# Computed effects of nanobody replacements against the Pedobacter RNA polymerase alpha C-terminal domain

The target is the C-terminal domain of the RNA polymerase alpha chain from Pedobacter: MEKEDILDIPIEKLGFSSNFRRACDTMNVSTLNDITSVLPEQLINKKGFSYSWLGELSAYLDKKGLLHLLQRP

The binder is a nanobody, numbered here sequentially along its chain, and its starting sequence is: EVQLVESGGGVVQPGGSLRLSCVASRIISNLIAMAWYRQTPGNQRDWLATILFGRLKKYADSVKGRFTVSRDNAKNTVYLQMNSLRPEDTALYYCRDEIREYWGQGTLVTVSS

The two are predicted to dock like this:
């Protein structure tokens, strides 16, 4: 289950940009699970959220076949 | 080059309805953060509506209750359903990919007797 295993790996170890990691620190999220378990309504209101941050996140998840985790019903 | 193409504009009487479409090119693989804007001559573009994550919808006060944004991911298309149109809704309407900062060319809506 290698794809799901990355959801608990610290974001700092996943190769995201420094700006992305800084935004995650501001948002108080440490793993991808911390992000994908939050309702979209709550996520967009976190300090540190931006469309630039969302763009990098969505590109990463799309490449891993996990983009659906941001678009749950 | 990445393209967003709006369509569905036209002339309609006050109180009428139009549905605008924004078709994204195949290069855009997801429509995570899409928005509609409009512009009248001599003014900057005004934000109208945003659809995030395919389901979270936000609207400017001027169109709330009359306009509905939606997404059909299978067709790589975002829609703006415009109801109860007023003469002040006359404008050039644009879609925008907020993440990639791409604009369409616009589609003209004229609301006139």
């Amino acid at each position: 289950m290698e794809k799901e295993d990355i959801l608990d790996i610290p974001i700092e170890k996943l190769g995201f940009s420094s700006n992305f990691r800084r935004a995650c620190d501001t948002m108080n999220v440490s793993t991808l699970n911390d992000i994908t378990s939050v309702l979209p309504e709550q996520l967009i209101n976190k300090k540190g959220f931006s469309y630039s941050w969302l763009g990098e996140l969505s590109a990463y998840l799309d490449k891993k076949g996990l983009l659906h985790l941001l678009q749950r019903p | 080059e990445v393209q967003l193409v709006e369509s569905g504009g036209g002339v309609v009487q006050p109180g009428g309805s139009l549905r605008l479409s924004c078709v994204a090119s195949r290069i855009i693989s997801n429509l995570i953060a899409m928005a509609w804007y409009r512009q009248t001559p001599g003014n900057q573009r005004d934000w109208l509506a945003t659809i995030l994550f395919g389901r979270l919808k936000k609207y400017a006060d001027s169109v709330k209750g009359r306009f509905t944004v939606s997404r059909d991911n299978a067709k790589n298309t975002v829609y703006l359903q415009m109801n109860s149109l007023r003469p002040e809704d006359t404008a050039l309407y644009y879609c925008r990919d907020e993440i990639r900062e791409y604009w369409g060319q616009g589609t003209l809506v004229t609301v006139s007797s």

All structures and outcomes below were computed, with binding judged from predicted complexes and never measured, so whether any of these designs really binds is unknown.

## 1. L52E

Grafting L52E onto the starting design, the first current lead, was predicted to loosen its grip on the target. Leu52, in CDR2, had packed on the target's helical residues Ile44 and Tyr51. With Glu52 the model gave no reliable placement for the side chain. A probable reason is that a negative charge suits this largely apolar contact poorly. The starting design remained the lead.

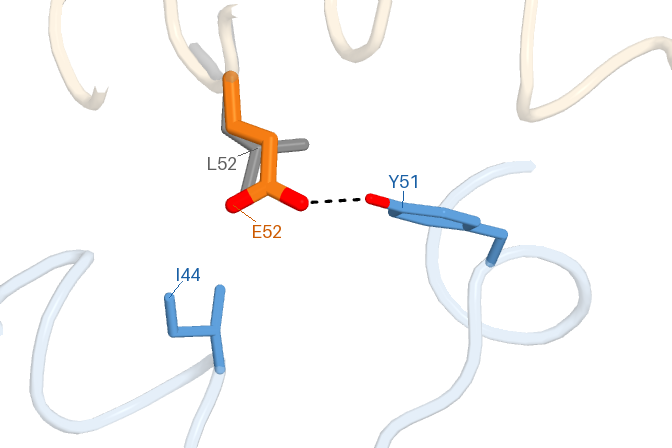
Close-up of L52E, with the old side chain in gray, the new one in orange and target residues Ile44 and Tyr51 in blue. Dashes in these pictures mark polar contacts in a single prediction; the description keeps to bonds found in a majority of the models.

## 2. I32L

The I32L variant showed better predicted binding. Ile32, in CDR1, had packed on target Leu54 and Leu67, whereas Leu32 was modelled against target Gln71. A hydrogen bond between the binder's framework Arg71 and that same Gln71 disappeared. Both side chains are apolar and equal in size, differing only in branching, and the listed contacts do not explain the gain. I32L was carried forward in the new current lead.

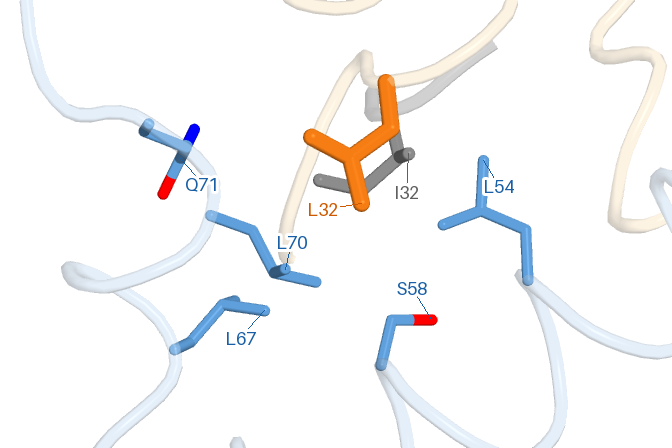
Close-up of I32L, with target residues Leu54, Ser58, Leu67, Leu70 and Gln71.

## 3. F53L

Were the binder to take on F53L, the expected result would be essentially no change in binding. Phe53, in CDR2, packed on target Pro40 and Leu54, and Leu53 kept both contacts. The hydrogen bond from binder Arg71 to target Gln71 also returned, without a clear benefit. Leucine is smaller and lacks the aromatic ring, but it is still apolar, which may be why it was tolerated. The current lead kept Phe53.

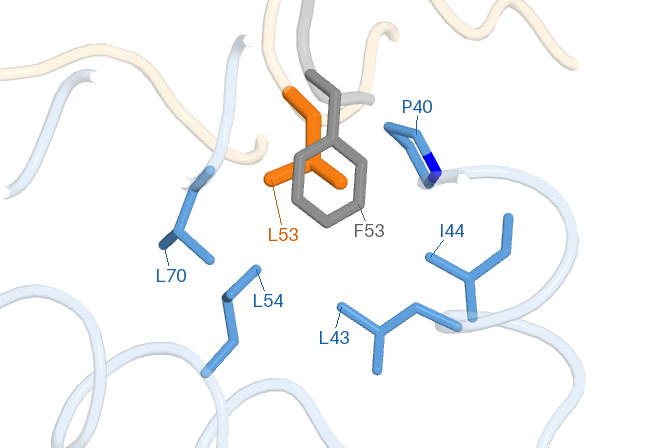
Close-up of F53L, with target residues Pro40, Leu43, Ile44, Leu54 and Leu70.

## 4. L32D

Grafting L32D onto the current lead was predicted to loosen its grip on the target severely. Leu32, the CDR1 residue introduced by I32L, had packed on target Gln71, with several leucines nearby. Asp32 could not be placed with confidence. The likely problem is a negative charge set in mostly apolar surroundings. Leu32 was retained.

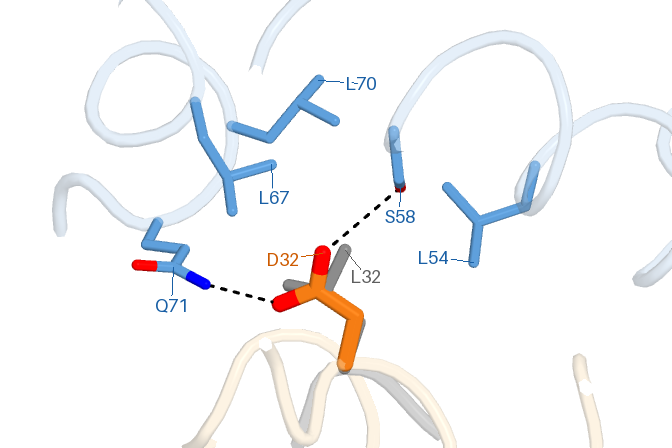
Close-up of L32D, with target residues Leu54, Ser58, Leu67, Leu70 and Gln71.

## 5. L52V

The L52V variant showed poorer predicted binding. Leu52 of CDR2 touched both Ile44 and Tyr51 on the target; Val52 kept Tyr51 but lost Ile44. Valine is apolar too, but shorter, so the loss probably reflects reduced reach across this pair of residues. The current lead was unchanged.

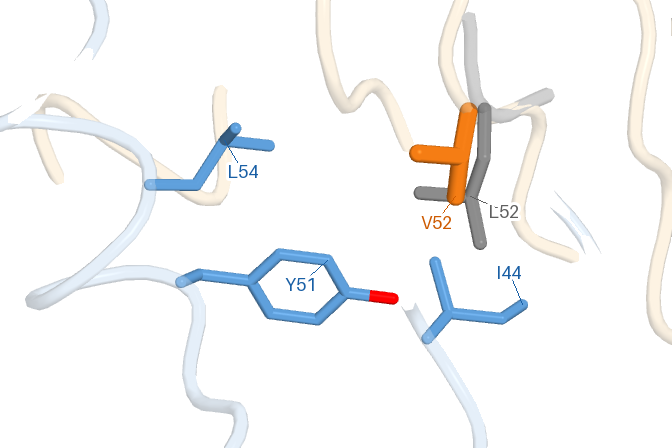
Close-up of L52V, with target residues Ile44, Tyr51 and Leu54.

## 6. F53W

Were the binder to take on F53W, the expected result would be a loss of binding. Phe53 of CDR2 had packed on target Pro40 and Leu54. Trp53 kept those contacts, added Leu43 and Phe49, and its side chain formed a hydrogen bond to the backbone of Leu70. The longer contact list therefore does not explain the decline. Tryptophan's extra bulk may carry a cost that the contacts do not reveal. Phe53 stayed in the lead.

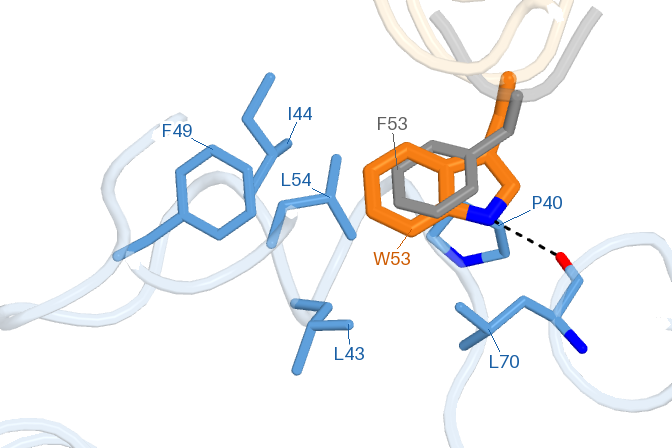
Close-up of F53W, with target residues Pro40, Leu43, Ile44, Phe49, Leu54 and Leu70.

## 7. F53S

Grafting F53S onto the current lead was predicted to loosen its grip on the target by a large margin. The CDR2 aromatic that had packed on target Pro40 and Leu54 was replaced by a small hydroxyl-bearing residue, and Ser53 had no dependable position in the model. Serine probably offers too little apolar surface to fill the space left by phenylalanine. The lead again kept Phe53.

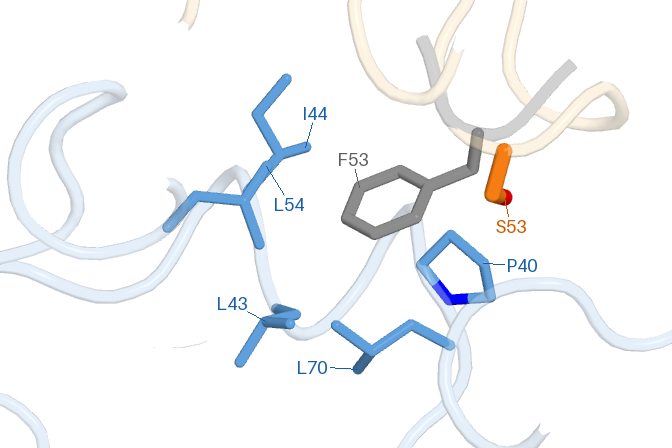
Close-up of F53S, with target residues Pro40, Leu43, Ile44, Leu54 and Leu70.

## 8. I99Q

The I99Q variant showed poorer predicted binding. Ile99, in CDR3, packed on target Leu54 and Gly55. Gln99 preserved both contacts and added a hydrogen bond to target Ser58. That new bond evidently did not compensate in the prediction, perhaps because a polar side chain is less at home against Leu54. The lead retained Ile99.

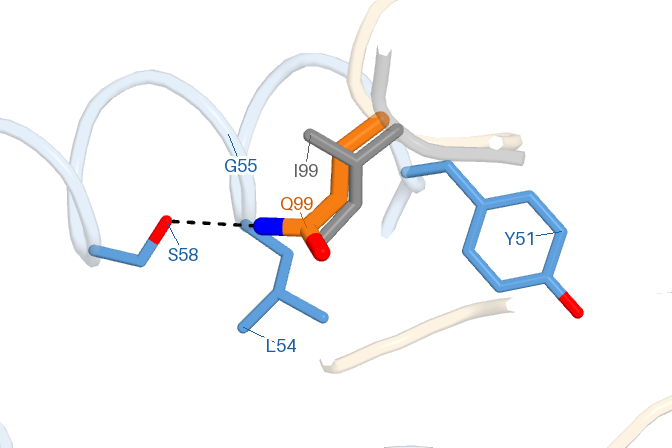
Close-up of I99Q, with target residues Tyr51, Leu54, Gly55 and Ser58.

## 9. L56V

Were the binder to take on L56V, the expected result would be an improvement in binding. Leu56, in CDR2, packed on target Pro40, Glu41 and Ile44, and Val56 made the same three contacts. Elsewhere, binder Asn30 lost its contact with target Leu67, and Leu32 lost Gln71. These changes do not account for the gain; valine's smaller size may simply fit better here. L56V joined I32L in the new current lead.

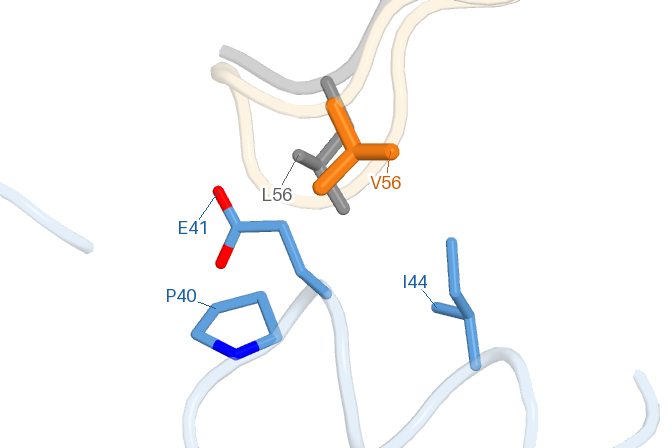
Close-up of L56V, with target residues Pro40, Glu41 and Ile44.

## 10. S29R

Grafting S29R onto the current lead was predicted to leave its grip on the target about unchanged. Ser29, in CDR1, formed a hydrogen bond with target Asp62. Arg29 packed on the same residue and formed a salt bridge with it. The positive charge suits aspartate, but exchanging one polar link for another apparently brought no clear net gain. Ser29 remained in the lead.

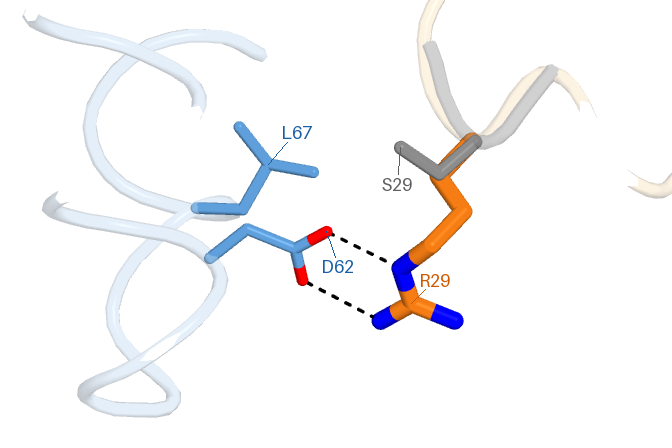
Close-up of S29R, with target residues Asp62 and Leu67.

## 11. L52I

The L52I variant showed poorer predicted binding. Ile52 kept Leu52's CDR2 contacts with target Ile44 and Tyr51, and binder Asn30 regained target Leu67. Nothing in those contacts explains the decline. Because the two side chains are equally large and apolar, the difference may lie in their branching. Leu52 was kept.

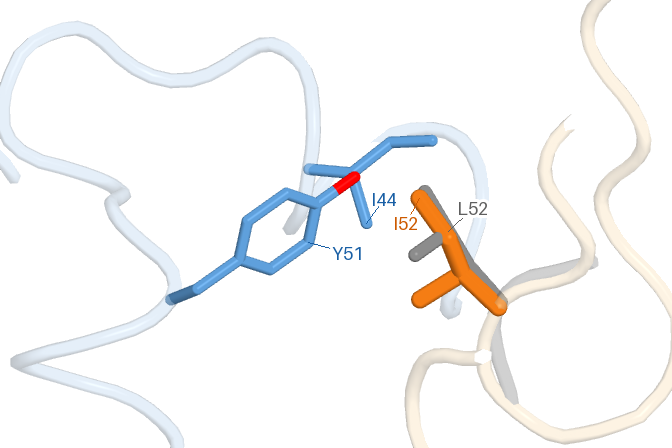
Close-up of L52I, with target residues Ile44 and Tyr51.

## 12. V56F

Were the binder to take on V56F, the expected result would be a loss of binding. Val56, introduced in CDR2 by L56V, packed on target Pro40, Glu41 and Ile44; Phe56 lost Pro40. Around it, Asn30 gained Leu67 and Leu32 gained Gln71, but Leu32 lost Leu54, Phe53 lost Ile44 and Arg55 lost Pro40. The large aromatic ring may have disturbed neighboring contacts. The lead kept Val56.

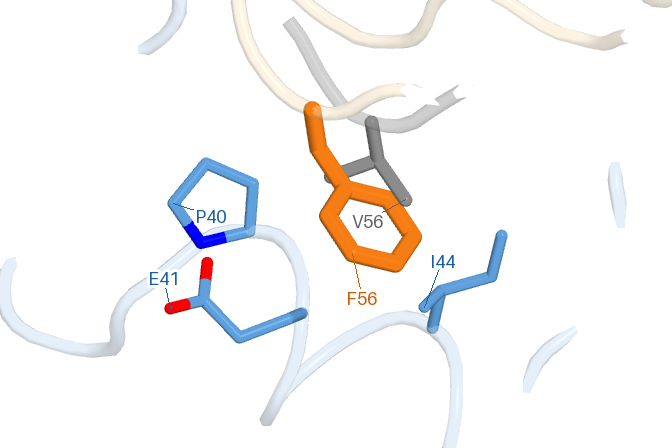
Close-up of V56F, with target residues Pro40, Glu41 and Ile44.

## 13. L52T

Grafting L52T onto the current lead was predicted to loosen its grip on the target. Leu52 of CDR2 had packed on target Ile44 and Tyr51, while Thr52 kept only Ile44. Binder Phe53 also lost Ile44, although Asn30 gained Leu67. Threonine is smaller and partly polar, so it probably covers this apolar site less well. The lead was unchanged.

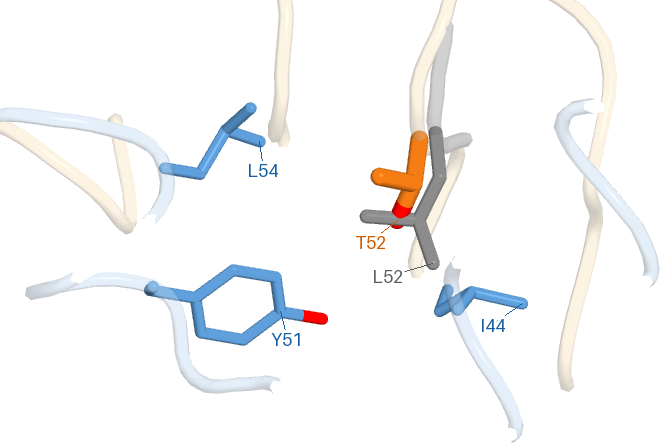
Close-up of L52T, with target residues Ile44, Tyr51 and Leu54.

## 14. L32N

The L32N variant showed far poorer predicted binding. In the lead, Leu32 of CDR1 packed on target Leu54 and Leu70. Asn32 gave up both and formed a hydrogen bond with target Ser58 instead. A single polar link probably could not repay the lost apolar packing. Leu32 was retained.

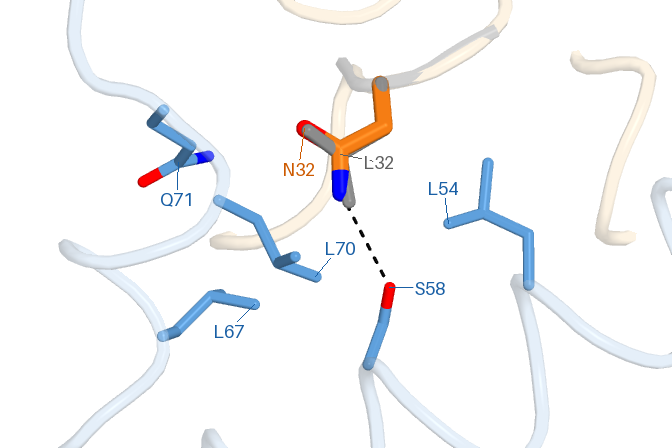
Close-up of L32N, with target residues Leu54, Ser58, Leu67, Leu70 and Gln71.

## 15. N30S

Were the binder to take on N30S, the expected result would be little or no change in binding. Asn30, in CDR1, made only slight contact with target Ser58, Leu67 and Gln71. Ser30 grazed Leu67 and Gln71 alone. Both residues are polar, and so light a contact probably leaves little to lose. The lead kept Asn30.

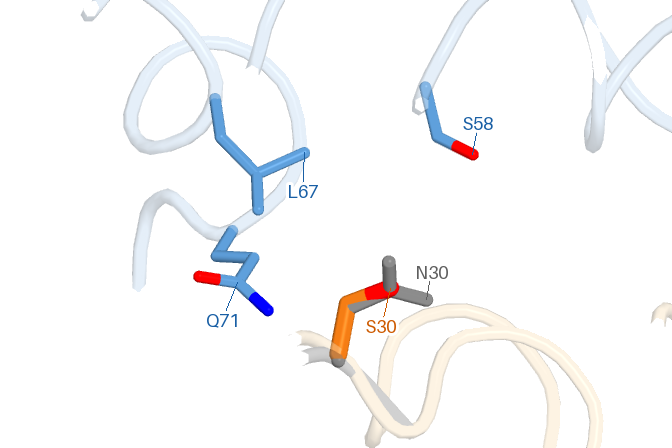
Close-up of N30S, with target residues Ser58, Leu67 and Gln71.

## 16. R55N

Grafting R55N onto the current lead was predicted to improve its grip on the target. Arg55, in CDR2, had packed on target Pro40 and formed a salt bridge with Glu41. Asn55 held no lasting contact with the target, and Leu32 lost Leu54. The contacts therefore do not explain the gain. Perhaps the salt bridge was worth less than the cost of holding a long, flexible side chain in place. R55N was carried forward.

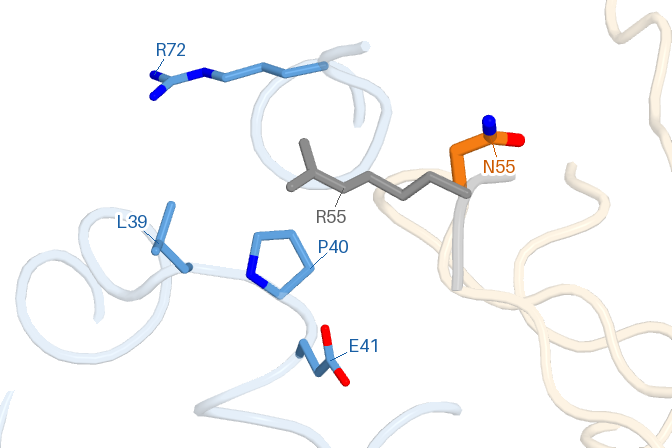
Close-up of R55N, with target residues Leu39, Pro40, Glu41 and Arg72.

## Final design

The best design overall combined I32L, L56V and R55N, and its predicted advantage over the starting design was large. Its sequence is: EVQLVESGGGVVQPGGSLRLSCVASRIISNLLAMAWYRQTPGNQRDWLATILFGNVKKYADSVKGRFTVSRDNAKNTVYLQMNSLRPEDTALYYCRDEIREYWGQGTLVTVSS

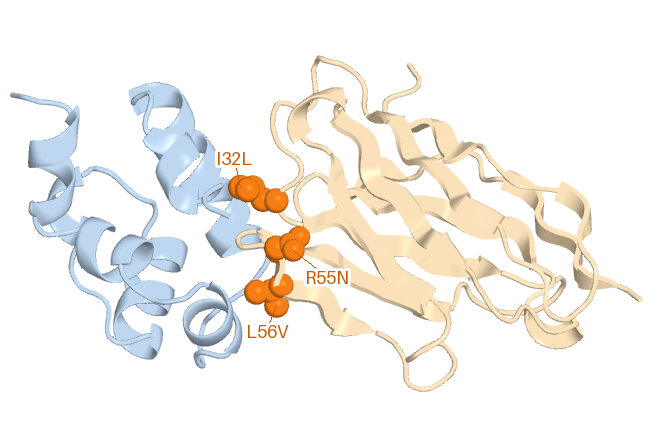
The whole final complex, with the target in pale blue, the binder in pale orange and the side chains that differ from the start as orange spheres.

## What this target wants from a binder

The predictions favor an apolar core facing the target's Pro40, Ile44, Tyr51 and Leu54. Position 52 carried much of it and favored leucine: valine, isoleucine, threonine and glutamate all fared worse. Position 53 needs a substantial apolar side chain. Phenylalanine and leucine were nearly equal, tryptophan was worse despite extra contacts, and serine was far worse.

Position 32 favors leucine over isoleucine, while aspartate and asparagine were strongly disfavored. Its exact role is uncertain, since its contacts shifted between models and none is listed in the final one. At position 99, isoleucine was preferred to glutamine, the only alternative tried. Position 56 favors compact valine over leucine or phenylalanine.

The edges are more forgiving. Serine and arginine served about equally at position 29, beside Asp62, as did asparagine and serine at position 30. At position 55, asparagine outperformed arginine even without the salt bridge to Glu41.

The predictions therefore advise against placing charged or strongly polar side chains in the apolar core, and against assuming that an added hydrogen bond, salt bridge or larger ring will improve binding. Ala33 and Glu98 both pack on Tyr51 in the final model, but neither was varied, so their preferences remain open.